# Nanobody design against a DUF7344 domain-containing protein

The target is a DUF7344 domain-containing protein: MTAAAAGCIPMEPDDAFEAVANSRRRQTLLSLDRAEGPVAAGDLAVEIAAIEQGIDPSHVTGEQRTRVYIALTQNHLDKLDELGAVNYNDRSKQVAPSDSTSSLAEHVRKLTTDCYEPTEGEQ

Starting nanobody, numbered sequentially rather than by an antibody scheme: EVQLVESGGGLVQAGGSLRLSCAASGFTSDDDIMYWYRQAPGKQRVVVASIFDDGYTDYSNSVKGRFTISRDNAKNTVYLQMNSLKPEDTAVYYCARLDISSSGTREHWGQGTQVTVSS

Folding the sequences together gives this model.
């Protein structure tokens, strides 16, 4: 078995592409990488809702949180865990980095930097 | 069969207080979001307060600082403590439970309890 090089994603390519093919899954990976440790799904829901709405997290409403919280806890976190992109405990609702999280996050940041940017001053 | 039973409504003078209770039974999921809604005559039902299974709460701007949502998981009961009541709080108050499961989400409603605040 070849040891992974720096920046290499220790995942099958199809799994890595599936992990990052959704904006909420990408934001989850970025949040975990910044935190360098476990994050509660409820806190991710607020952070992601704030990003999607372009508002401060303190202004996120319960309705906005509900939409993201359901999507994370019923779909995305289980999918990321199944792919090996994160470690998710669905009883505690805690999400922790896996061996792939940091490299996936690095790739997401590079892709975002290299992609077409919309008009300045817009989100 | 999921059932939600509200209680604690009634007539109260402006400035007074009421505590609503919502007893939930028949559910099989531990994951939920509980809500209090209200519907004034001729108006649409609007959310007043919510409490998540992880303890997160949220309130509409019209009730912040006056109303408090809480839950007792051992009793499967959600409460709405309503203080400093105003005539505009007059409405039918509904308890709702959004069950979260691997097969999707399901919404359940109580029958409602009338709150009337006289000036």
């Amino acid at each position: 078995m070849t040891a992974a090089a720096a920046g290499c994603i220790p995942m099958e390519p199809d799994d890595a592409f599936e992990a990052v093919a959704n904006s909420r899954r990408r934001q989850t990976l970025l949040s975990l990488d910044r935190a360098e440790g476990p994050v509660a799904a409820g806190d991710l829901a607020v952070e992601i809702a704030a990003i999607e709405q372009g508002i401060d997290p303190s202004h996120v409403t319960g309705e906005q949180r509900t939409r993201v919280y359901i999507a994370l806890t019923q779909n995305h976190l289980d999918k990321l865990d199944e792919l090996g992109a994160v470690n998710y405990n669905d009883r505690s609702k805690q999400v922790a980095p896996s061996d792939s999280t940091s490299s996936l996050a690095e790739h997401v940041r590079k892709l975002t930097t290299d992609c077409y940017e919309p008009t300045e001053g817009e989100q | 069969e999921v059932q939600l039973v509200e209680s604690g409504g009634g007539l109260v003078q402006a400035g007074g207080s009421l505590r609503l209770s919502c007893a939930a039974s028949g559910f099989t999921s531990d994951d939920d979001i509980m809500y209090w809604y209200r519907q004034a005559p001729g108006k649409q039902r609007v959310v007043v307060a919510s409490i998540f299974d992880d303890g997160y709460t949220d309130y509409s701007n019209s009730v912040k600082g006056r109303f408090t949502i809480s839950r007792d998981n051992a009793k499967n009961t959600v409460y709405l403590q309503m203080n400093s009541l105003k005539p505009e709080d007059t409405a039918v108050y509904y308890c709702a439970r959004l069950d979260i499961s691997s097969s999707g989400t399901r919404e359940h409603w109580g029958q409602g309890t009338q709150v009337t605040v006289s000036s």

Every structure and effect described here comes from computational prediction, not measurement.

1. The change S50D replaces a serine in the binder's CDR2 that only grazes target G62. The variant's predicted affinity sinks far below that of the starting design, which remains the current lead. The model finds no reliable binding pose, perhaps because a charge is hard to accommodate so near the target's helix.

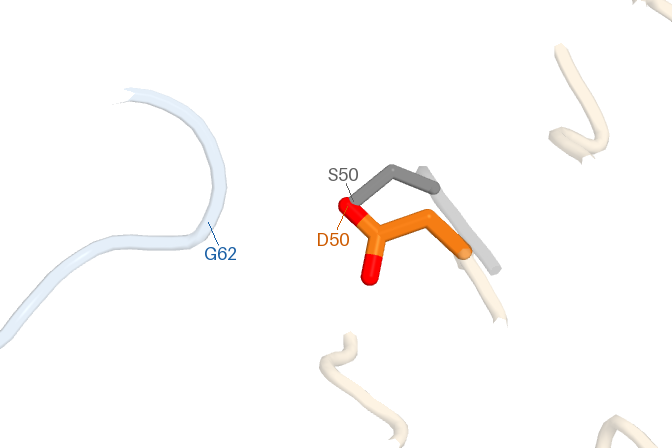
S50D beside target G62, with the old side chain in gray, the new one in orange and the target in blue. In every panel, a dashed line is a polar contact in that particular model; the text goes by what most predictions agree on, which may be fewer bonds.

2. S101R/T105F alters CDR3, where S101 makes a backbone hydrogen bond to target Q74 and T105 rests against target I70. Owing to these changes, the modelled complex weakens greatly. The binder cannot be placed with confidence. Both new side chains are bulky and may crowd the loop, but their effects cannot be separated.

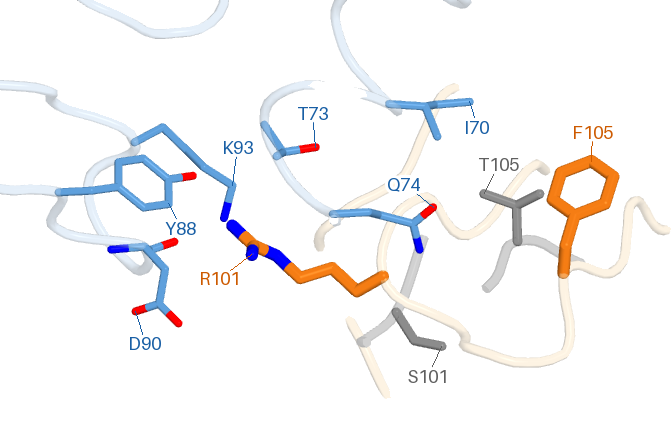
S101R/T105F overlaid on the earlier pose, near target I70, T73 and Q74.

3. F52Y/D58N alters CDR2, where F52 lies against target R65, T66 and Y69, and D58 touches target G62 and hydrogen-bonds to its backbone. Our model suggests that the pair severely hinders recognition of the target. No dependable pose emerges, although both changes are conservative. The added hydroxyl, the lost charge or both could be responsible.

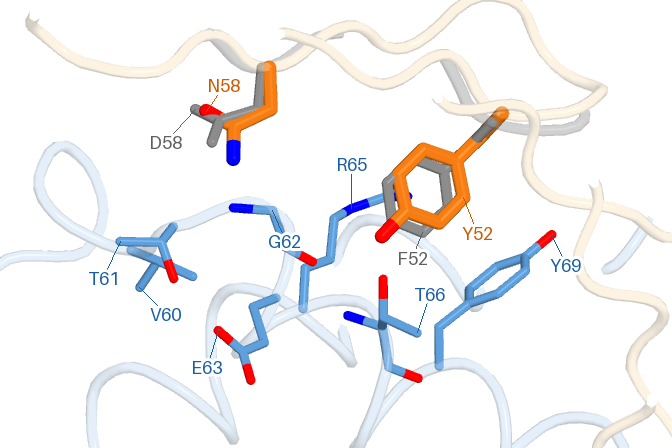
F52Y/D58N overlaid on the earlier pose, near target G62, R65, T66 and Y69.

4. F52D exchanges the ring that covers target R65, T66 and Y69 for a small acid. When it is introduced, the complex is predicted to be much weaker. The binder has no settled position. Aspartate could in principle pair with R65, but this patch seems to need the broad, nonpolar face of phenylalanine.

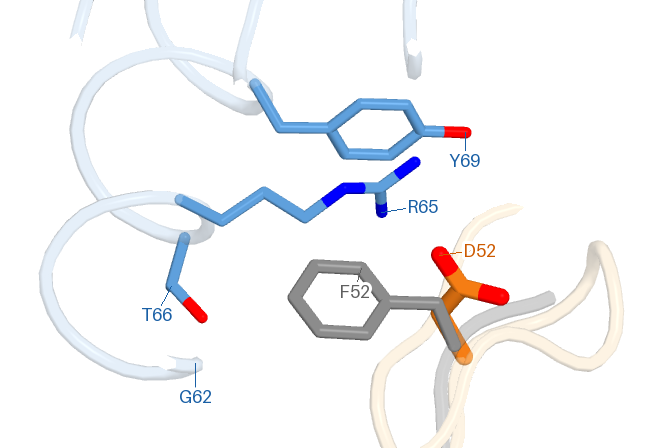
F52D overlaid on the earlier pose, near target R65, T66 and Y69.

5. D54S removes the CDR2 carboxylate that forms a salt bridge with target R65. The variant's expected affinity falls far below the current lead's. No convincing pose remains. Serine is polar but neutral, so the charge pairing is probably what matters here.

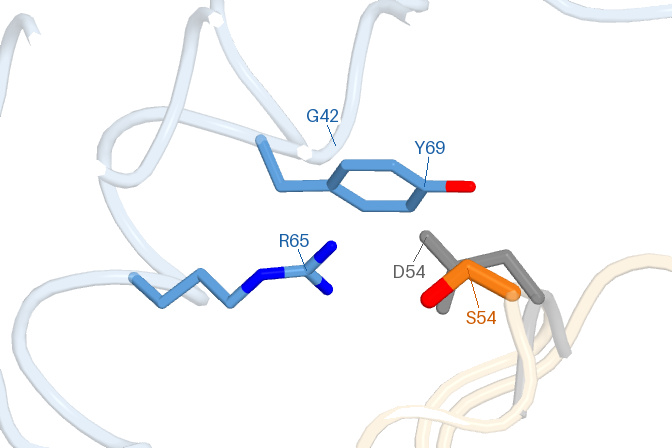
D54S overlaid on the earlier pose, near target G42, R65 and Y69.

6. S102N/G104A alters two CDR3 residues at target Q74: S102 brushes it, and G104 makes a backbone hydrogen bond to it. Owing to the pair, the computed complex strengthens, and this variant becomes the current lead. N102 now makes a backbone hydrogen bond to Q74, while A104 keeps only a faint contact. The loop may sit more favorably around Q74, though neither change can be credited alone.

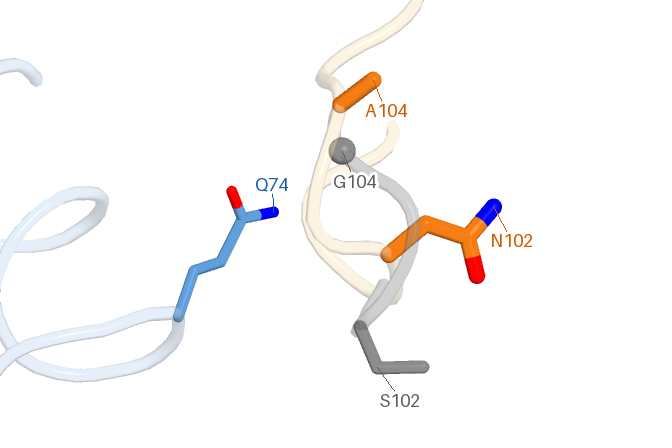
S102N/G104A beside target Q74.

7. T105N replaces the CDR3 threonine that leans on target I70. Our model suggests that it enhances recognition of the target, and it joins S102N/G104A in the current lead. N105 hydrogen-bonds to target Q74, while binder Y35 loses its hydrogen bond to target T66. An amide can both donate and accept hydrogen bonds, which suits a glutamine partner and apparently outweighs the lost contacts.

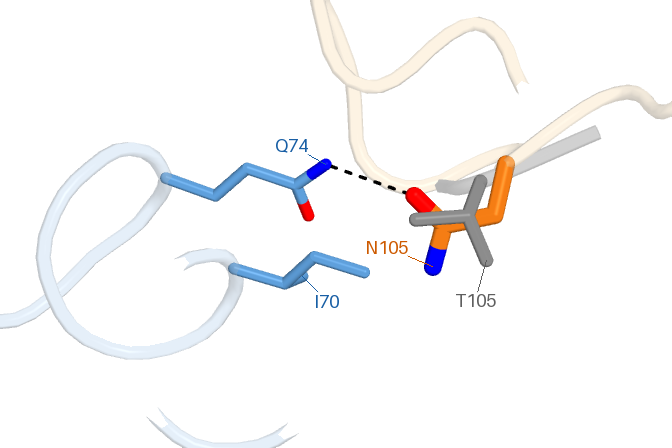
T105N beside target I70 and Q74.

8. I33N makes a polar residue of the CDR1 isoleucine that sits against target T66. With this change, the modelled complex is far weaker. The binder's placement becomes uncertain. Asparagine is similar in size to isoleucine, which points to lost hydrophobic contact as the likely cause.

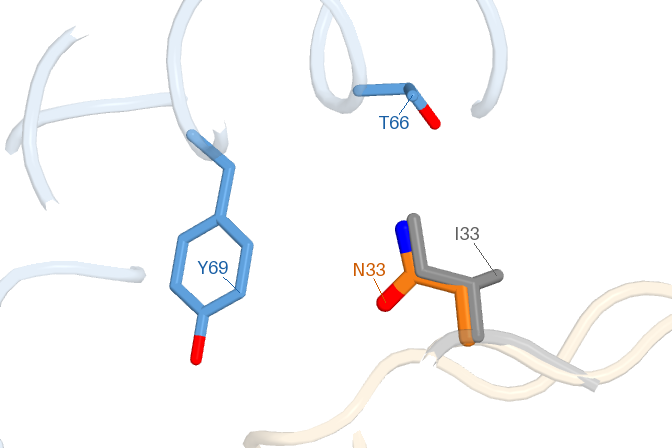
I33N overlaid on the earlier pose, near target T66 and Y69.

9. D54A/L98D removes the salt bridge to target R65 and puts an acid in place of a CDR3 leucine that lightly touches target T66 and I70. The variant's predicted affinity drops far below the current lead's. There is no trustworthy pose to inspect. Given D54S, losing the salt bridge may be explanation enough, so the effect of L98D is unknown.

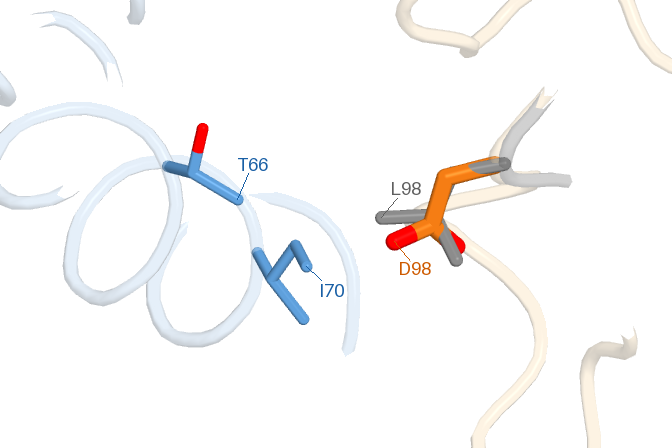
L98D overlaid on the earlier pose, near target T66 and I70.

10. Y56I replaces a CDR2 tyrosine that, in the current lead, lies against target V46 and R65. Owing to this change, the complex is expected to weaken sharply. The model settles on no clear pose. A flat aromatic ring can lie along an arginine side chain, and the shorter, branched isoleucine probably cannot cover the same surface.

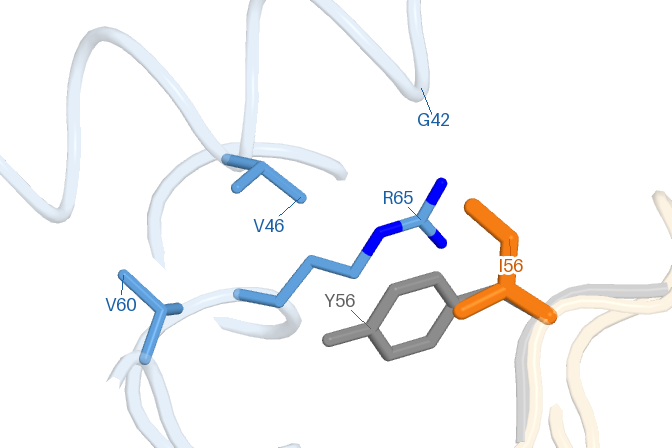
Y56I overlaid on the earlier pose, near target V46, V60 and R65.

11. L98Y enlarges the binder leucine that skims target T66 and I70. Our model suggests that it strongly hinders recognition of the target. Y98 presses against I70, and binder R106 gains a hydrogen bond to target Q74. However, binder I33, Y56 and I100 lose their packing against target T66, V46 and I70, respectively. The larger ring seems to make its contact by disturbing the fit elsewhere.

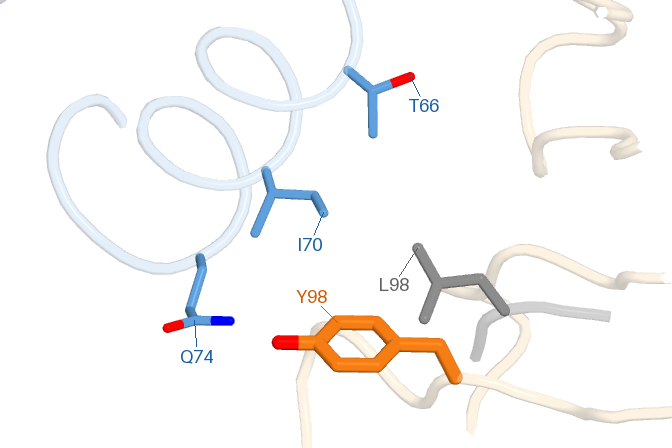
L98Y beside target T66, I70 and Q74.

12. D53N/N105V alters binder D53, which both touches and hydrogen-bonds to target Y69, and binder N105, which hydrogen-bonds to target Q74. When the pair is introduced, the computed complex is much weaker. N53 has no stable contact with the target, and V105 rests on target I70. New hydrogen bonds from binder D31 to Y69 and from binder Y56 to the backbone of target V60 apparently do not make up for the two lost. This variant alone cannot show which change costs more.

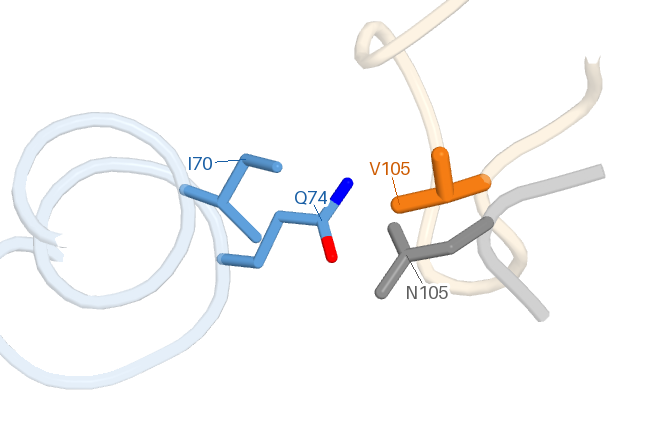
N105V, from D53N/N105V, beside target I70 and Q74.

13. Y35I/D54W replaces a CDR1 tyrosine now in only marginal contact with target T66, along with the aspartate paired with target R65. The variant's modelled affinity ends up far below the current lead's. No reliable arrangement is found. As with serine and alanine at position 54, the missing charge is a likely cause, though tryptophan's bulk or Y35I may contribute.

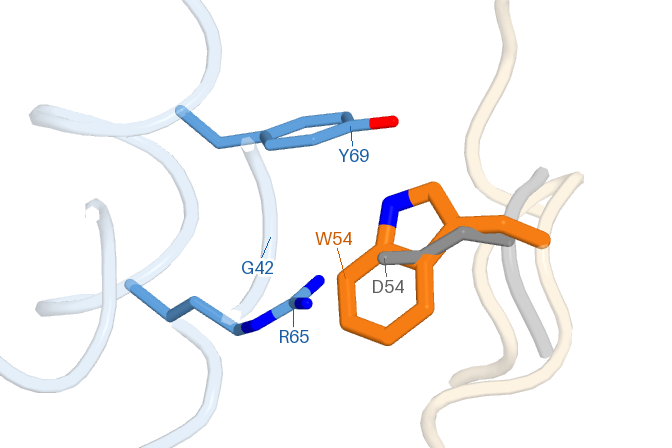
D54W overlaid on the earlier pose, near target G42, R65 and Y69.

14. S103T adds a methyl group to a CDR3 serine that just reaches target Q74. Owing to this change, the predicted complex weakens. T103 makes no lasting contact, and binder N105 loses its hydrogen bond to Q74. The branched side chain may shift the loop enough to displace N105.

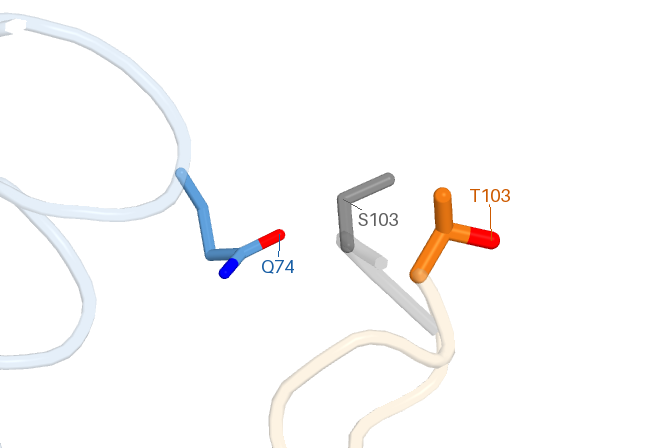
S103T beside target Q74.

15. N105V, now on its own, removes the binder amide that hydrogen-bonds to target Q74. Our model suggests that it hinders recognition of the target. V105 sits against target I70, and binder Y35 regains its hydrogen bond to target T66, much as with the original threonine. This supports the idea that bonding to Q74 is worth more here than packing against I70. The loss is smaller than with D53N/N105V, implying that D53N does harm in that pair.

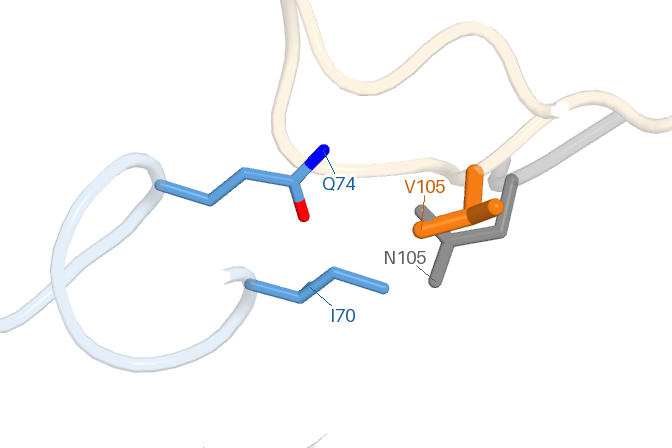
N105V beside target I70 and Q74.

16. D31Y replaces the CDR1 aspartate that forms a salt bridge with target K93. When it is introduced, the complex is predicted to be far weaker. Y31 lies against target Y69 and K93 and hydrogen-bonds to target T73. In CDR3, I100 and N102 lose their backbone hydrogen bonds to target Q74, while S101 gains one and I100 packs against Q74 instead. The new contacts probably cannot repay the lost charge pair and the rearranged loop contacts.

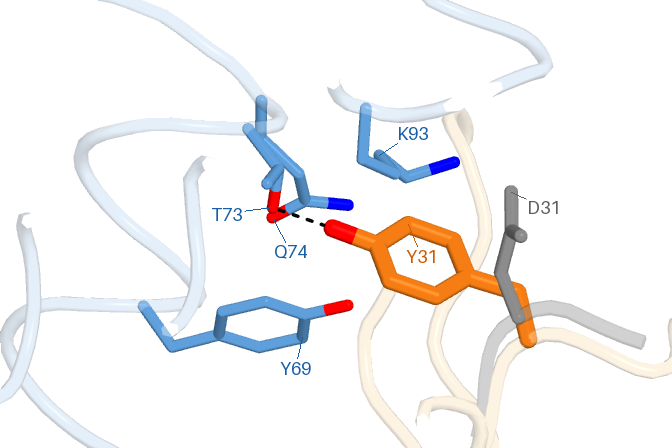
D31Y beside target Y69, T73, Q74 and K93.

The best design overall carries S102N/G104A/T105N. It is predicted to bind far better than the starting design, with moderate confidence in the modelled interface.

Final sequence: EVQLVESGGGLVQAGGSLRLSCAASGFTSDDDIMYWYRQAPGKQRVVVASIFDDGYTDYSNSVKGRFTISRDNAKNTVYLQMNSLKPEDTAVYYCARLDISNSANREHWGQGTQVTVSS

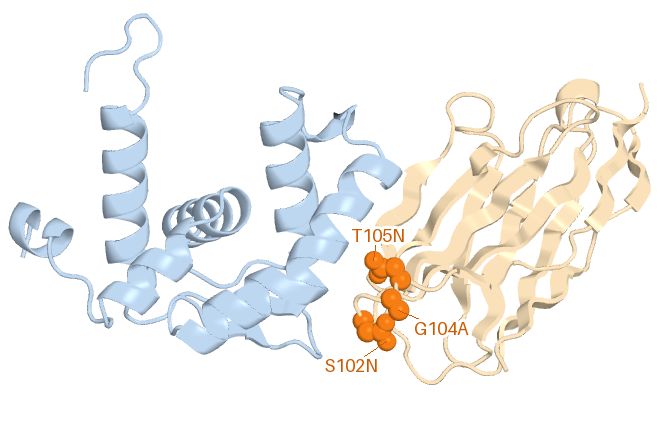
The whole final complex, with the target in pale blue, the binder in pale orange and the S102N/G104A/T105N side chains as orange spheres.

The predictions favor a binder that covers the target's helical surface around R65, T66, Y69 and I70 with hydrophobic and aromatic side chains: I33, F52, Y56 and I100, the last untested. They also favor acids at binder positions 31 and 54, opposite target K93 and R65. Binder D53 and D58 add hydrogen bonds to target Y69 and G62, though the evidence for keeping them comes from paired changes. The gains lie in CDR3 around target Q74, with N102 and A104 together and a hydrogen-bonding asparagine at 105.

The predictions argue against removing either salt bridge, making binder positions 33 or 52 polar, or replacing the ring at 56 with a branched side chain. Residues with little direct contact also need care, since an acid at 50, a large ring at 98 and a branched side chain at 103 each lower predicted binding.